# A nanobody against the ferredoxin subunit of anthranilate 1,2-dioxygenase

A phenylalanine on a surface strand of the target lay at the center of the site, its ring surrounded by nanobody side chains. Nearby were other phenylalanines, a glutamine and several glutamates. The target was the ferredoxin subunit of anthranilate 1,2-dioxygenase. Every structure and every change in binding described here was computed, and none was measured in the laboratory.

Target sequence: MSWVAVCDISQVQEEFPFSAKVDNAEIGIFLVEDQYYALEDVCPHAYALLSQGFVEDGKVECPLHEAVFDIKTGKCLREPGGRDLKTYQTRVHDNQIEISLIEE

Starting nanobody: QVQLQESGGGLVQAGGSLRLSCAASGNTSGLGRMGWYRQAPGKEREFVAGIADGITRYADSVKGRFTISRDNAKNTVYLQMNSLKPEDTAVYYCAALDRARNEVYWGQGTQVTVSS

Backbone model:
Amino acid sequence: MSWVAVCDISQVQEEFPFSAKVDNAEIGIFLVEDQYYALEDVCPHAYALLSQGFVEDGKVECPLHEAVFDIKTGKCLREPGGRDLKTYQTRVHDNQIEISLIEE
Amino acid sequence: QVQLQESGGGLVQAGGSLRLSCAASGNTSGLGRMGWYRQAPGKEREFVAGIADGITRYADSVKGRFTISRDNAKNTVYLQMNSLKPEDTAVYYCAALDRARNEVYWGQGTQVTVSS
């Protein structure tokens, strides 16, 4: 399992997620209840970055069409999300958020 | 860099209206979501309204009274505030999220005071 550093912990806020591109994957980094989560950043319905959407109560709303996903699990909670999001393991090492590119 | 300049704040009687403006200047091509936040004395900053490519979002406390809009030609976001209440008294801040740089830009704030 290899870890890739994505950003500093200070670059992620609950209302302002971080958008990363790692090995051609677009990944959003979210903060919920003092823990970091990594999700597929492109909404399955149409090209829109979920990290640019609205975050509330552990959920993110797509900025284009109102799809809603659970940040902790990637589960689609409201259409037109289309499917659940891919998720990635995260850890904090030396104040950097790292992700594992092996999908869970 | 992006600079945000708020205007339109002031003193108004309860039941009145104000329109806030937030003009963005500089390298604005990467701006995505924009929004309004407010902070009353002794309270934490709270979300008021936001506008993204296809949707708007409002805090429950302002829904039906406030309307956010954007003029892309002017790089300006507006907050129309109707039926104002004393509890709307706060400093209002504009914020913008730069999708290319992962940066959040904040304006300096504009005071809104609603007298009873």
């Amino acid at each position: 399992m290899s870890w890739v550093a994505v950003c500093d912990i200070s670059q992620v806020q609950e209302e302002f997620p971080f958008s990363a591109k790692v090995d051609n994957a677009e990944i959003g980094i979210f903060l919920v209840e003092d823990q970091y989560y990594a999700l597929e950043d492109v909404c399955p319905h149409a090209y829109a970055l979920l990290s640019q959407g609205f975050v509330e109560d552990g959920k993110v709303e797509c900025p284009l069409h109102e799809a809603v996903f659970d940040i902790k699990t990637g589960k689609c909670l409201r259409e037109p999300g289309g499917r659940d999001l891919k998720t990635y393991q995260t850890r904090v090492h030396d104040n950097q958020i790292e992700i594992s590119l092996i999908e869970e | 860099q992006v600079q945000l300049q708020e205007s339109g704040g002031g003193l108004v009687q309860a039941g009145g209206s104000l329109r806030l403006s937030c003009a963005a200047s500089g390298n604005t091509s990467g701006l995505g979501r924009m929004g309004w936040y407010r902070q009353a004395p002794g309270k934490e900053r709270e979300f008021v309204a936001g506008i993204a490519d296809g949707i708007t979002r409002y805090a429950d406390s302002v829904k039906g009274r406030f309307t956010i809009s954007r003029d892309n030609a002017k790089n300006t976001v507006y907050l129309q505030m109707n039926s104002l209440k004393p509890e709307d008294t706060a400093v209002y801040y504009c914020a913008a999220l730069d999708r290319a740089r992962n940066e959040v830009y904040w304006g300096q704030g504009t005071q809104v005071t609603v007298s009873s």

Residues are numbered sequentially along each chain, not by an antibody scheme. At the start, CDR2 covered target Phe54, and its Arg57 formed salt bridges with target Glu56 and Glu61. Arg33 of CDR1 touched both Phe16 and Phe54 of the target, while CDR3 lay across target Phe16, Phe18, Ser19 and Gln52. All replacements were in the nanobody, and each mutant was compared with the parent sequence, meaning the best design up to that point.

## CDR2 and CDR3 around the aromatic patch

The first mutant combined isoleucine 55 to valine, alanine 100 to valine and valine 104 to proline, and it ranked higher. In CDR2, Val55 still touched target Phe54, Pro63 and Glu66, but traded Glu61 for Leu64. In CDR3, Pro104 rested on target Phe16 as valine had, and position 100 made no lasting contact either way.

The framework also shifted: Tyr37 moved from target Phe16 to Glu15, and Arg45 gained a salt bridge to that glutamate. The new charge pair may have helped, but no single replacement could be credited. All three entered the parent sequence.

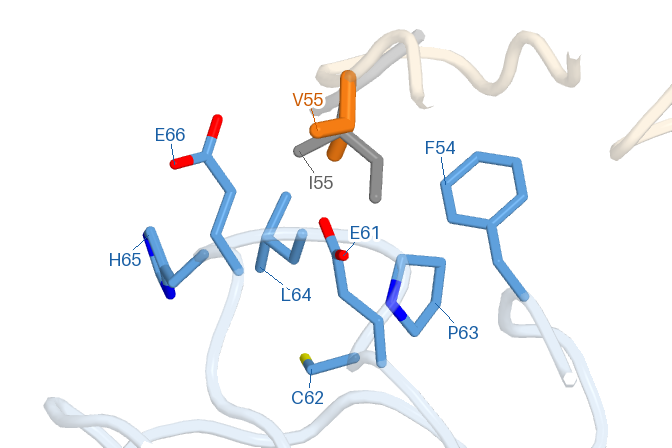
Isoleucine 55 (old side chain, gray) to valine (new, orange), with target residues including Phe54, Pro63 and Leu64 in blue. Each close-up shows one of several predicted models, with close polar atoms joined by dashes; a bond that most other predictions lack is treated as absent in the text.

Changing asparagine 102 to glutamine in CDR3 lowered the predicted affinity. Both amides lay against target Phe18 and Ser19 and hydrogen bonded to the Ser19 backbone, though binder Val55 lost its contact with target Pro63. The local contacts did not explain the decline; perhaps the extra methylene made the same bond harder to form. Asn102 stayed.

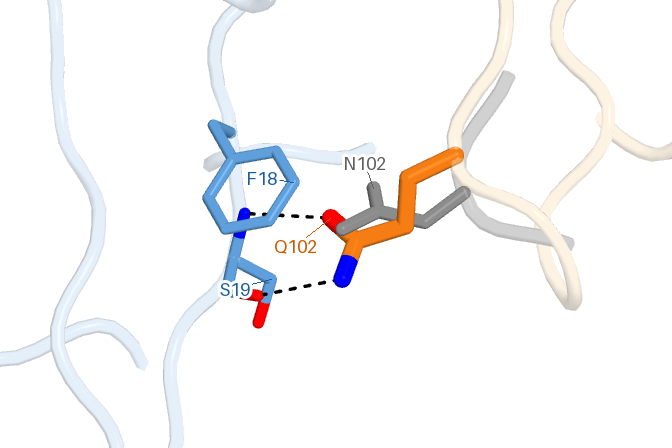
Asparagine 102 to glutamine, beside target Phe18 and Ser19.

A mutant carrying alanine 52 to glutamine, valine 55 to isoleucine and arginine 99 to histidine ranked about level with the parent sequence. Where alanine had sat against target Phe54, the new glutamine only grazed target Gln52, Phe54 and Pro63. Ile55 kept only the contact with target Leu64, while His99 added a hydrogen bond to target Gln52. Looser CDR2 packing and the new bond may have offset each other. None of the three was kept.

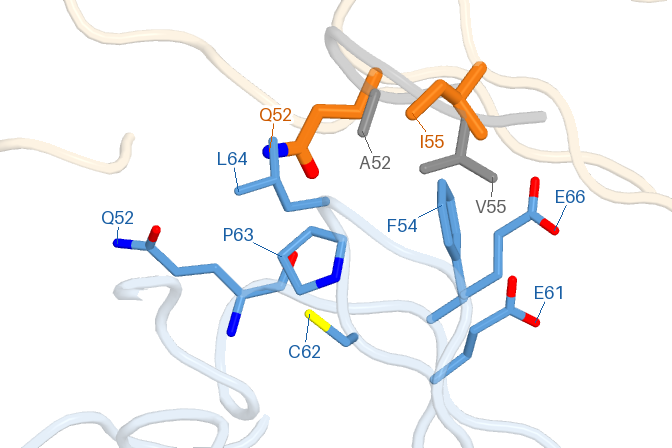
Valine 55 to isoleucine and alanine 52 to glutamine, near target Gln52, Phe54, Pro63 and Leu64.

Arginine 99 to valine was computed to be favorable. Both residues leaned on target Gln52 from CDR3, and the only other difference was that binder Val55 left target Pro63, so the contacts offered no clear cause. One possibility is that a short, branched side chain gave the same packing with less flexibility to lose. Val99 was carried forward.

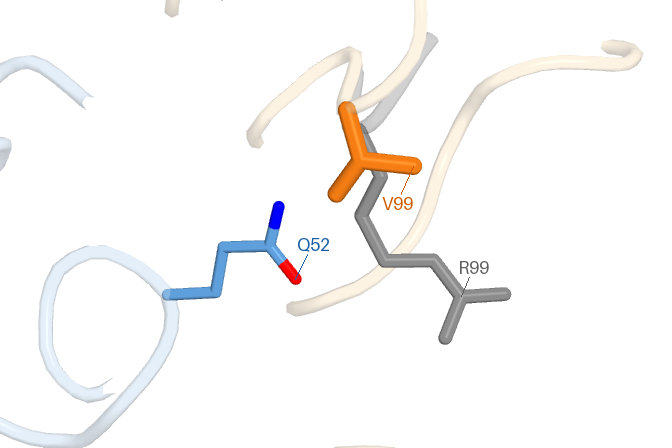
Arginine 99 to valine, next to target Gln52.

## The surface from target Phe16 to Glu61

Arginine 33 to alanine, arginine 57 to tyrosine and leucine 97 to histidine together made the nanobody far less likely to bind, by the model. In the parent sequence, Arg33 had hydrogen bonded to the backbone of target Glu15 and Gly53, Arg57 had paired with target Glu56 and Glu61, and Leu97 had spanned target Phe16 and Gln52. The mutant could not be placed reliably on the target, so its contacts were unknown. With all three CDRs altered, the blame could not be divided, and the mutant was dropped.

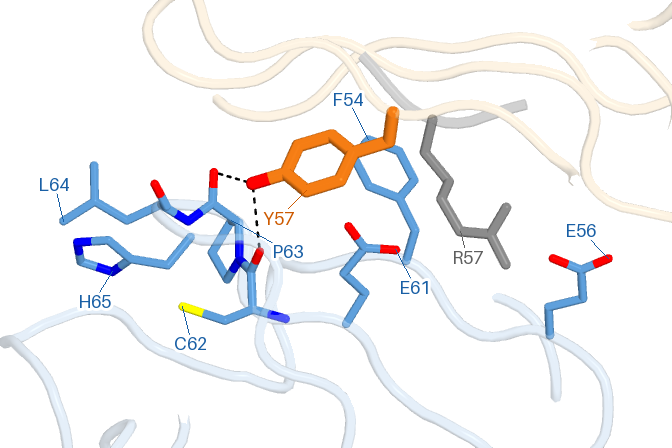
Arginine 57 to tyrosine, with target Phe54, Glu56, Glu61 and Pro63.

On its own, leucine 97 to tyrosine ranked far lower. Tyrosine still met target Phe16 but lost target Gln52, which binder Arg33 now contacted. Branched leucine had reached both target residues, and a long, flat ring with a polar tip probably fitted that space poorly. Leu97 was retained.

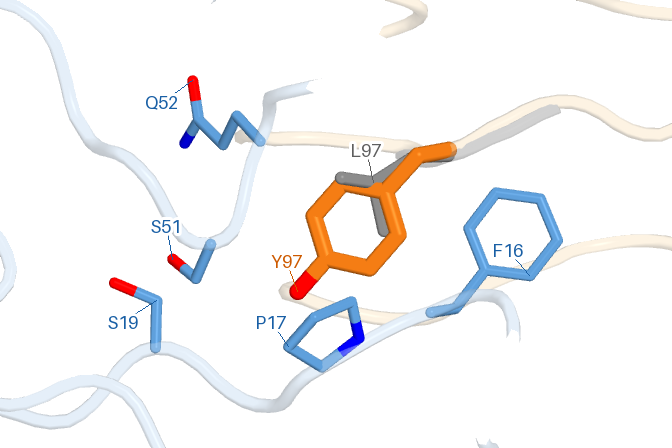
Leucine 97 to tyrosine, among target Phe16, Ser51 and Gln52.

Predicted affinity hardly moved when arginine 33 was changed to lysine. Lysine preserved the packing against target Phe16 and Phe54 and the hydrogen bond to the Gly53 backbone. It gave up the bond to target Glu15 and picked up contact with target Gln52. A long aliphatic stem ending in a positively charged donor seemed sufficient here, but with nothing gained, Arg33 remained.

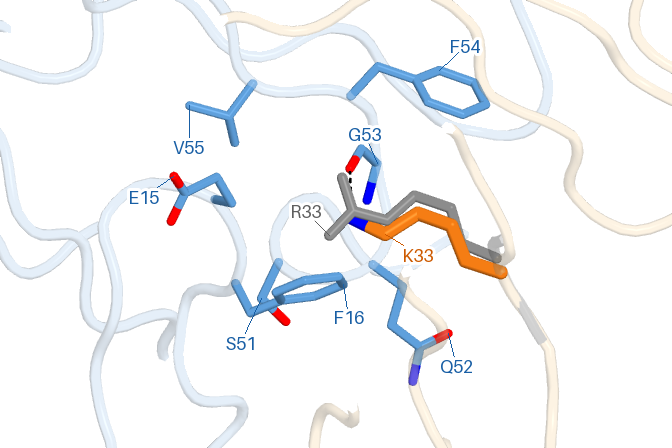
Arginine 33 to lysine, with target Glu15, Phe16, Gly53 and Phe54.

The same exchange in CDR2, arginine 57 to lysine, was computed to be roughly neutral. Lysine lay on target Phe54 and kept the salt bridges to Glu56 and Glu61, although it came near the like charge of target Arg78. Either basic residue apparently suited this acidic patch. The parent sequence kept Arg57.

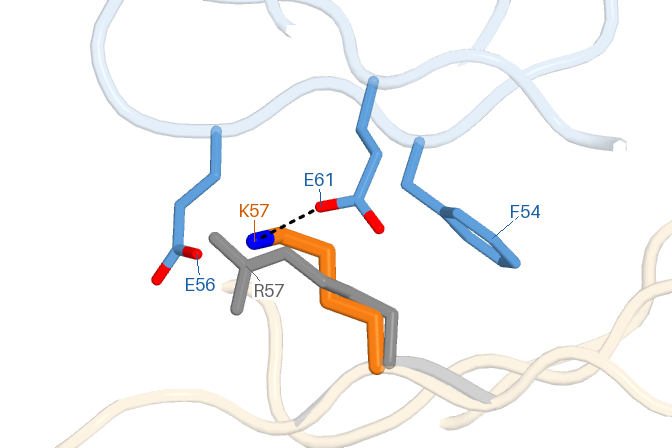
Arginine 57 to lysine, with target Phe54, Glu56 and Glu61.

## Around target Gln52 and Phe54

Glycine 50 to tyrosine, in CDR2, was computed to be strongly unfavorable. Glycine had only brushed target Phe54, and tyrosine made full contact with it. However, binder Arg33 and Ala52 both lost that ring, and Arg33 also lost its packing against target Gly53. The bulky side chain appeared to crowd out its neighbors, suggesting that a new contact can cost more than it adds. Gly50 stayed.

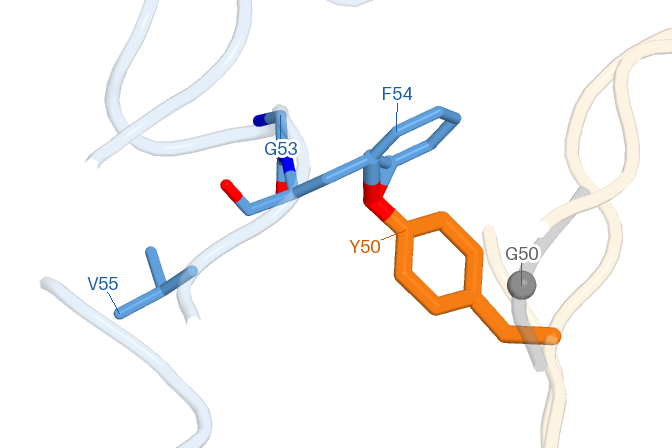
Glycine 50 to tyrosine, beside target Gly53, Phe54 and Val55.

Returning valine 55 to isoleucine left the ranking essentially unchanged. In this parent sequence, valine only skimmed target Phe54, Pro63 and Leu64, whereas isoleucine settled against Leu64. The position seemed to accept either branched side chain, and valine was kept.

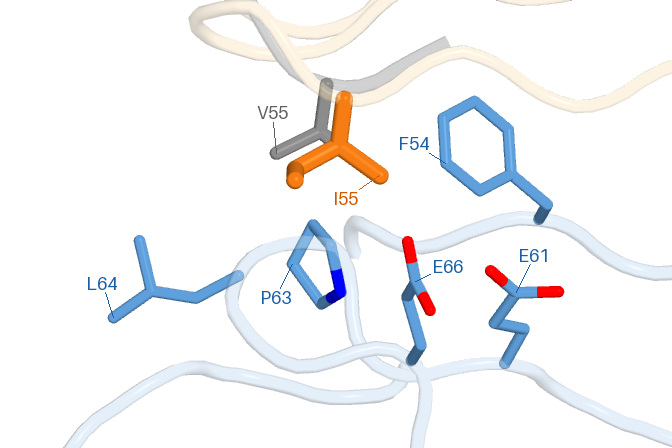
Valine 55 to isoleucine, near target Phe54, Pro63 and Leu64.

Predicted affinity was much lower for a mutant combining alanine 52 to serine, alanine 95 to serine and leucine 97 to alanine. The serines preserved the alanines' contacts, Ser52 with target Phe54 and Ser95 with target Phe16. Ala97 reached target Phe16 but no longer Gln52, the same loss seen with tyrosine. That parallel pointed toward position 97, although placing hydroxyl groups against aromatic rings could also have been costly. The mutant was set aside.

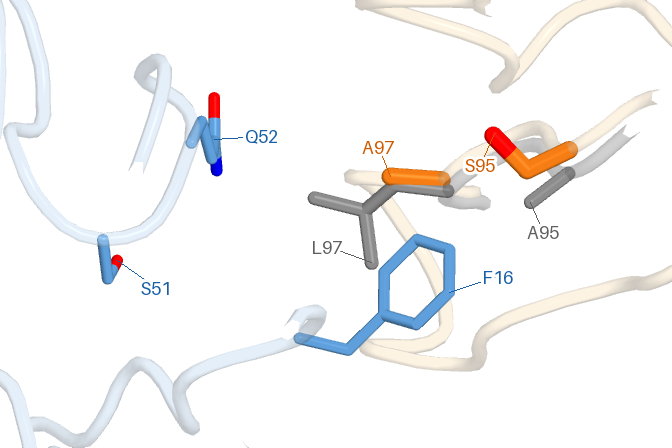
Leucine 97 to alanine and alanine 95 to serine, with target Phe16, Ser51 and Gln52.

Arginine 57 to tyrosine, this time alone, made the nanobody less likely to bind, by the model. Tyrosine lay against target Phe54, Glu61 and Pro63 and hydrogen bonded to the Pro63 backbone, but the salt bridges were gone. On target Phe54, binder Phe47 gained contact while binder Ala52 lost it. Since lysine had been tolerated, the missing positive charge was the likeliest cause. Arg57 stayed.

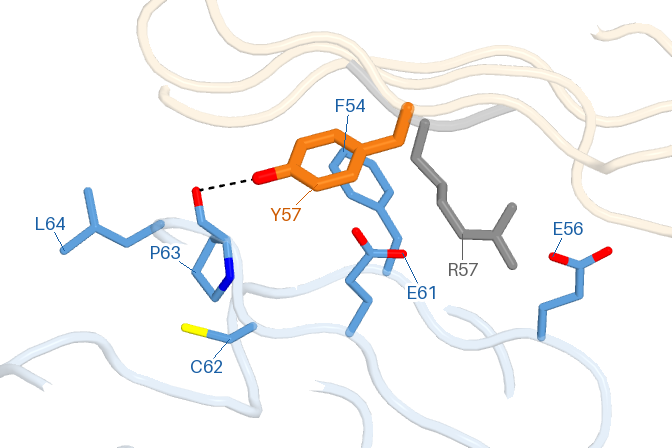
Arginine 57 to tyrosine, beside target Phe54, Glu56, Glu61 and Pro63.

The combination of arginine 57 to methionine, asparagine 102 to glutamate and proline 104 to serine ranked far lower. No dependable arrangement of the complex emerged, so only the old contacts could guide an explanation. Methionine removed the charge facing target Glu56 and Glu61, glutamate lacked the amide donor that may have bonded to the target Ser19 backbone, and serine replaced a nonpolar ring on target Phe16. Any of these could have contributed, and none was adopted.

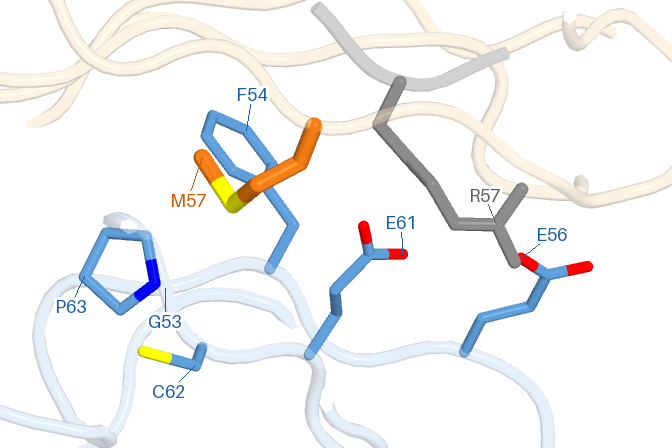
Arginine 57 to methionine, with target Phe54, Glu56 and Glu61.

With alanine 52 changed to valine, predicted affinity was higher. Valine held on to target Phe54 and extended to Pro63, and binder Val55 now also sat against Phe54. Binder Arg57 lost its salt bridge to target Glu56, so that particular pair seemed dispensable. A modest increase in nonpolar bulk probably filled the space beside the two target rings. Val52 joined the parent sequence.

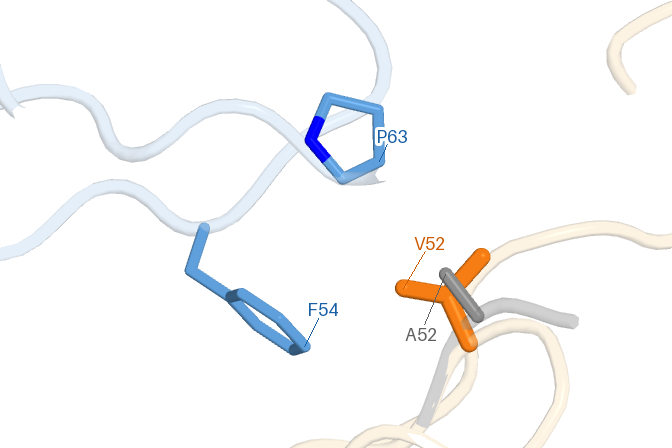
Alanine 52 to valine, with target Phe54 and Pro63.

## CDR3 along target Phe16 to Ser19

Asparagine 102 to serine left the nanobody much less likely to bind, by the model. Serine touched target Phe18 but lost both the packing against Ser19 and the hydrogen bond to its backbone. Across the interface, binder Val55 came away from target Phe54. Serine can donate a hydrogen bond, but it was presumably too short to make this one. Asn102 was retained.

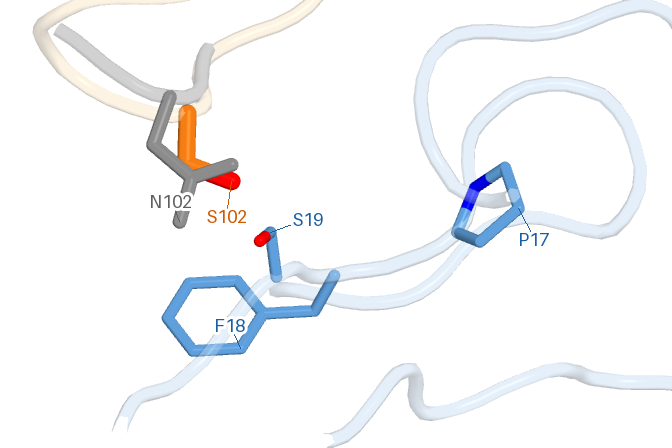
Asparagine 102 to serine, near target Pro17, Phe18 and Ser19.

Alanine 96 to isoleucine was computed to be unfavorable. Neither residue made more than glancing contact with target Phe16, so the interface did not account for the result. The larger side chain may have disturbed the base of CDR3 within the nanobody itself. Ala96 stayed.

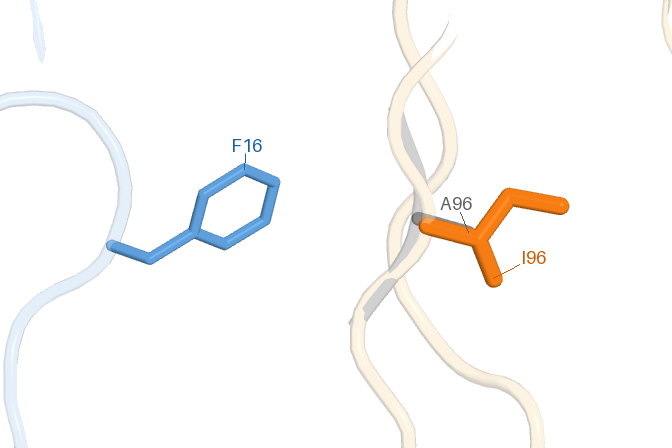
Alanine 96 to isoleucine, near target Phe16.

Asparagine 102 to glutamine, now in a parent sequence containing Val52 and Val99, ranked lower. As before, the contacts with target Phe18 and Ser19 survived, including the backbone hydrogen bond. The repeated result suggested a preference for asparagine's exact length that the contacts alone did not reveal, and the replacement was discarded.

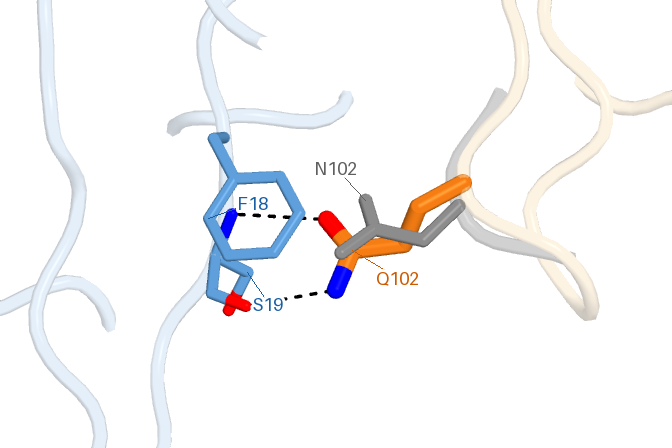
Asparagine 102 to glutamine, with target Phe18 and Ser19.

## The whole interface

The best design ranked far higher than the start. It carried alanine 52 to valine, isoleucine 55 to valine, arginine 99 to valine, alanine 100 to valine and valine 104 to proline, and its interface was predicted with confidence.

Final nanobody: QVQLQESGGGLVQAGGSLRLSCAASGNTSGLGRMGWYRQAPGKEREFVAGIVDGVTRYADSVKGRFTISRDNAKNTVYLQMNSLKPEDTAVYYCAALDVVRNEPYWGQGTQVTVSS

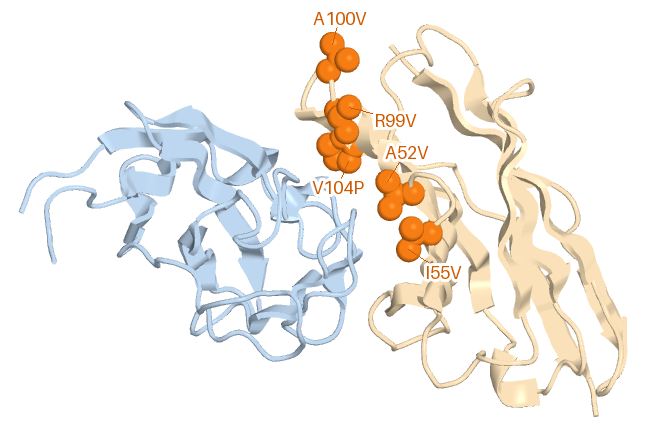
The final complex, with the target in pale blue, the nanobody in pale orange and the side chains that differ from the start as orange spheres.

The predictions favored a binder that fitted compact nonpolar side chains around target Phe16 and Phe54. Binder Val52 and Val55 covered Phe54, with Gly50 leaving room beside the ring. Binder Ala95, Leu97, Pro104 and Trp106 surrounded Phe16, and Leu97 and Val99 met target Gln52. Position 55 accepted valine or isoleucine, whereas every mutant that replaced Leu97 ranked far lower.

Among polar residues, the predictions favored long, basic side chains at binder positions 33 and 57, with lysine doing about as well as arginine. In the final design, Arg33 reached the target backbone, Arg57 paired with target Glu61 and Glu66, and framework Arg45 paired with target Glu15. At binder position 102, asparagine was the preferred partner for the target Ser19 backbone. By the model, the changes to avoid were bulk at binder positions 50 and 96, loss of the positive charge at 57, a residue at 97 that no longer reached target Gln52, and a longer or shorter side chain at 102.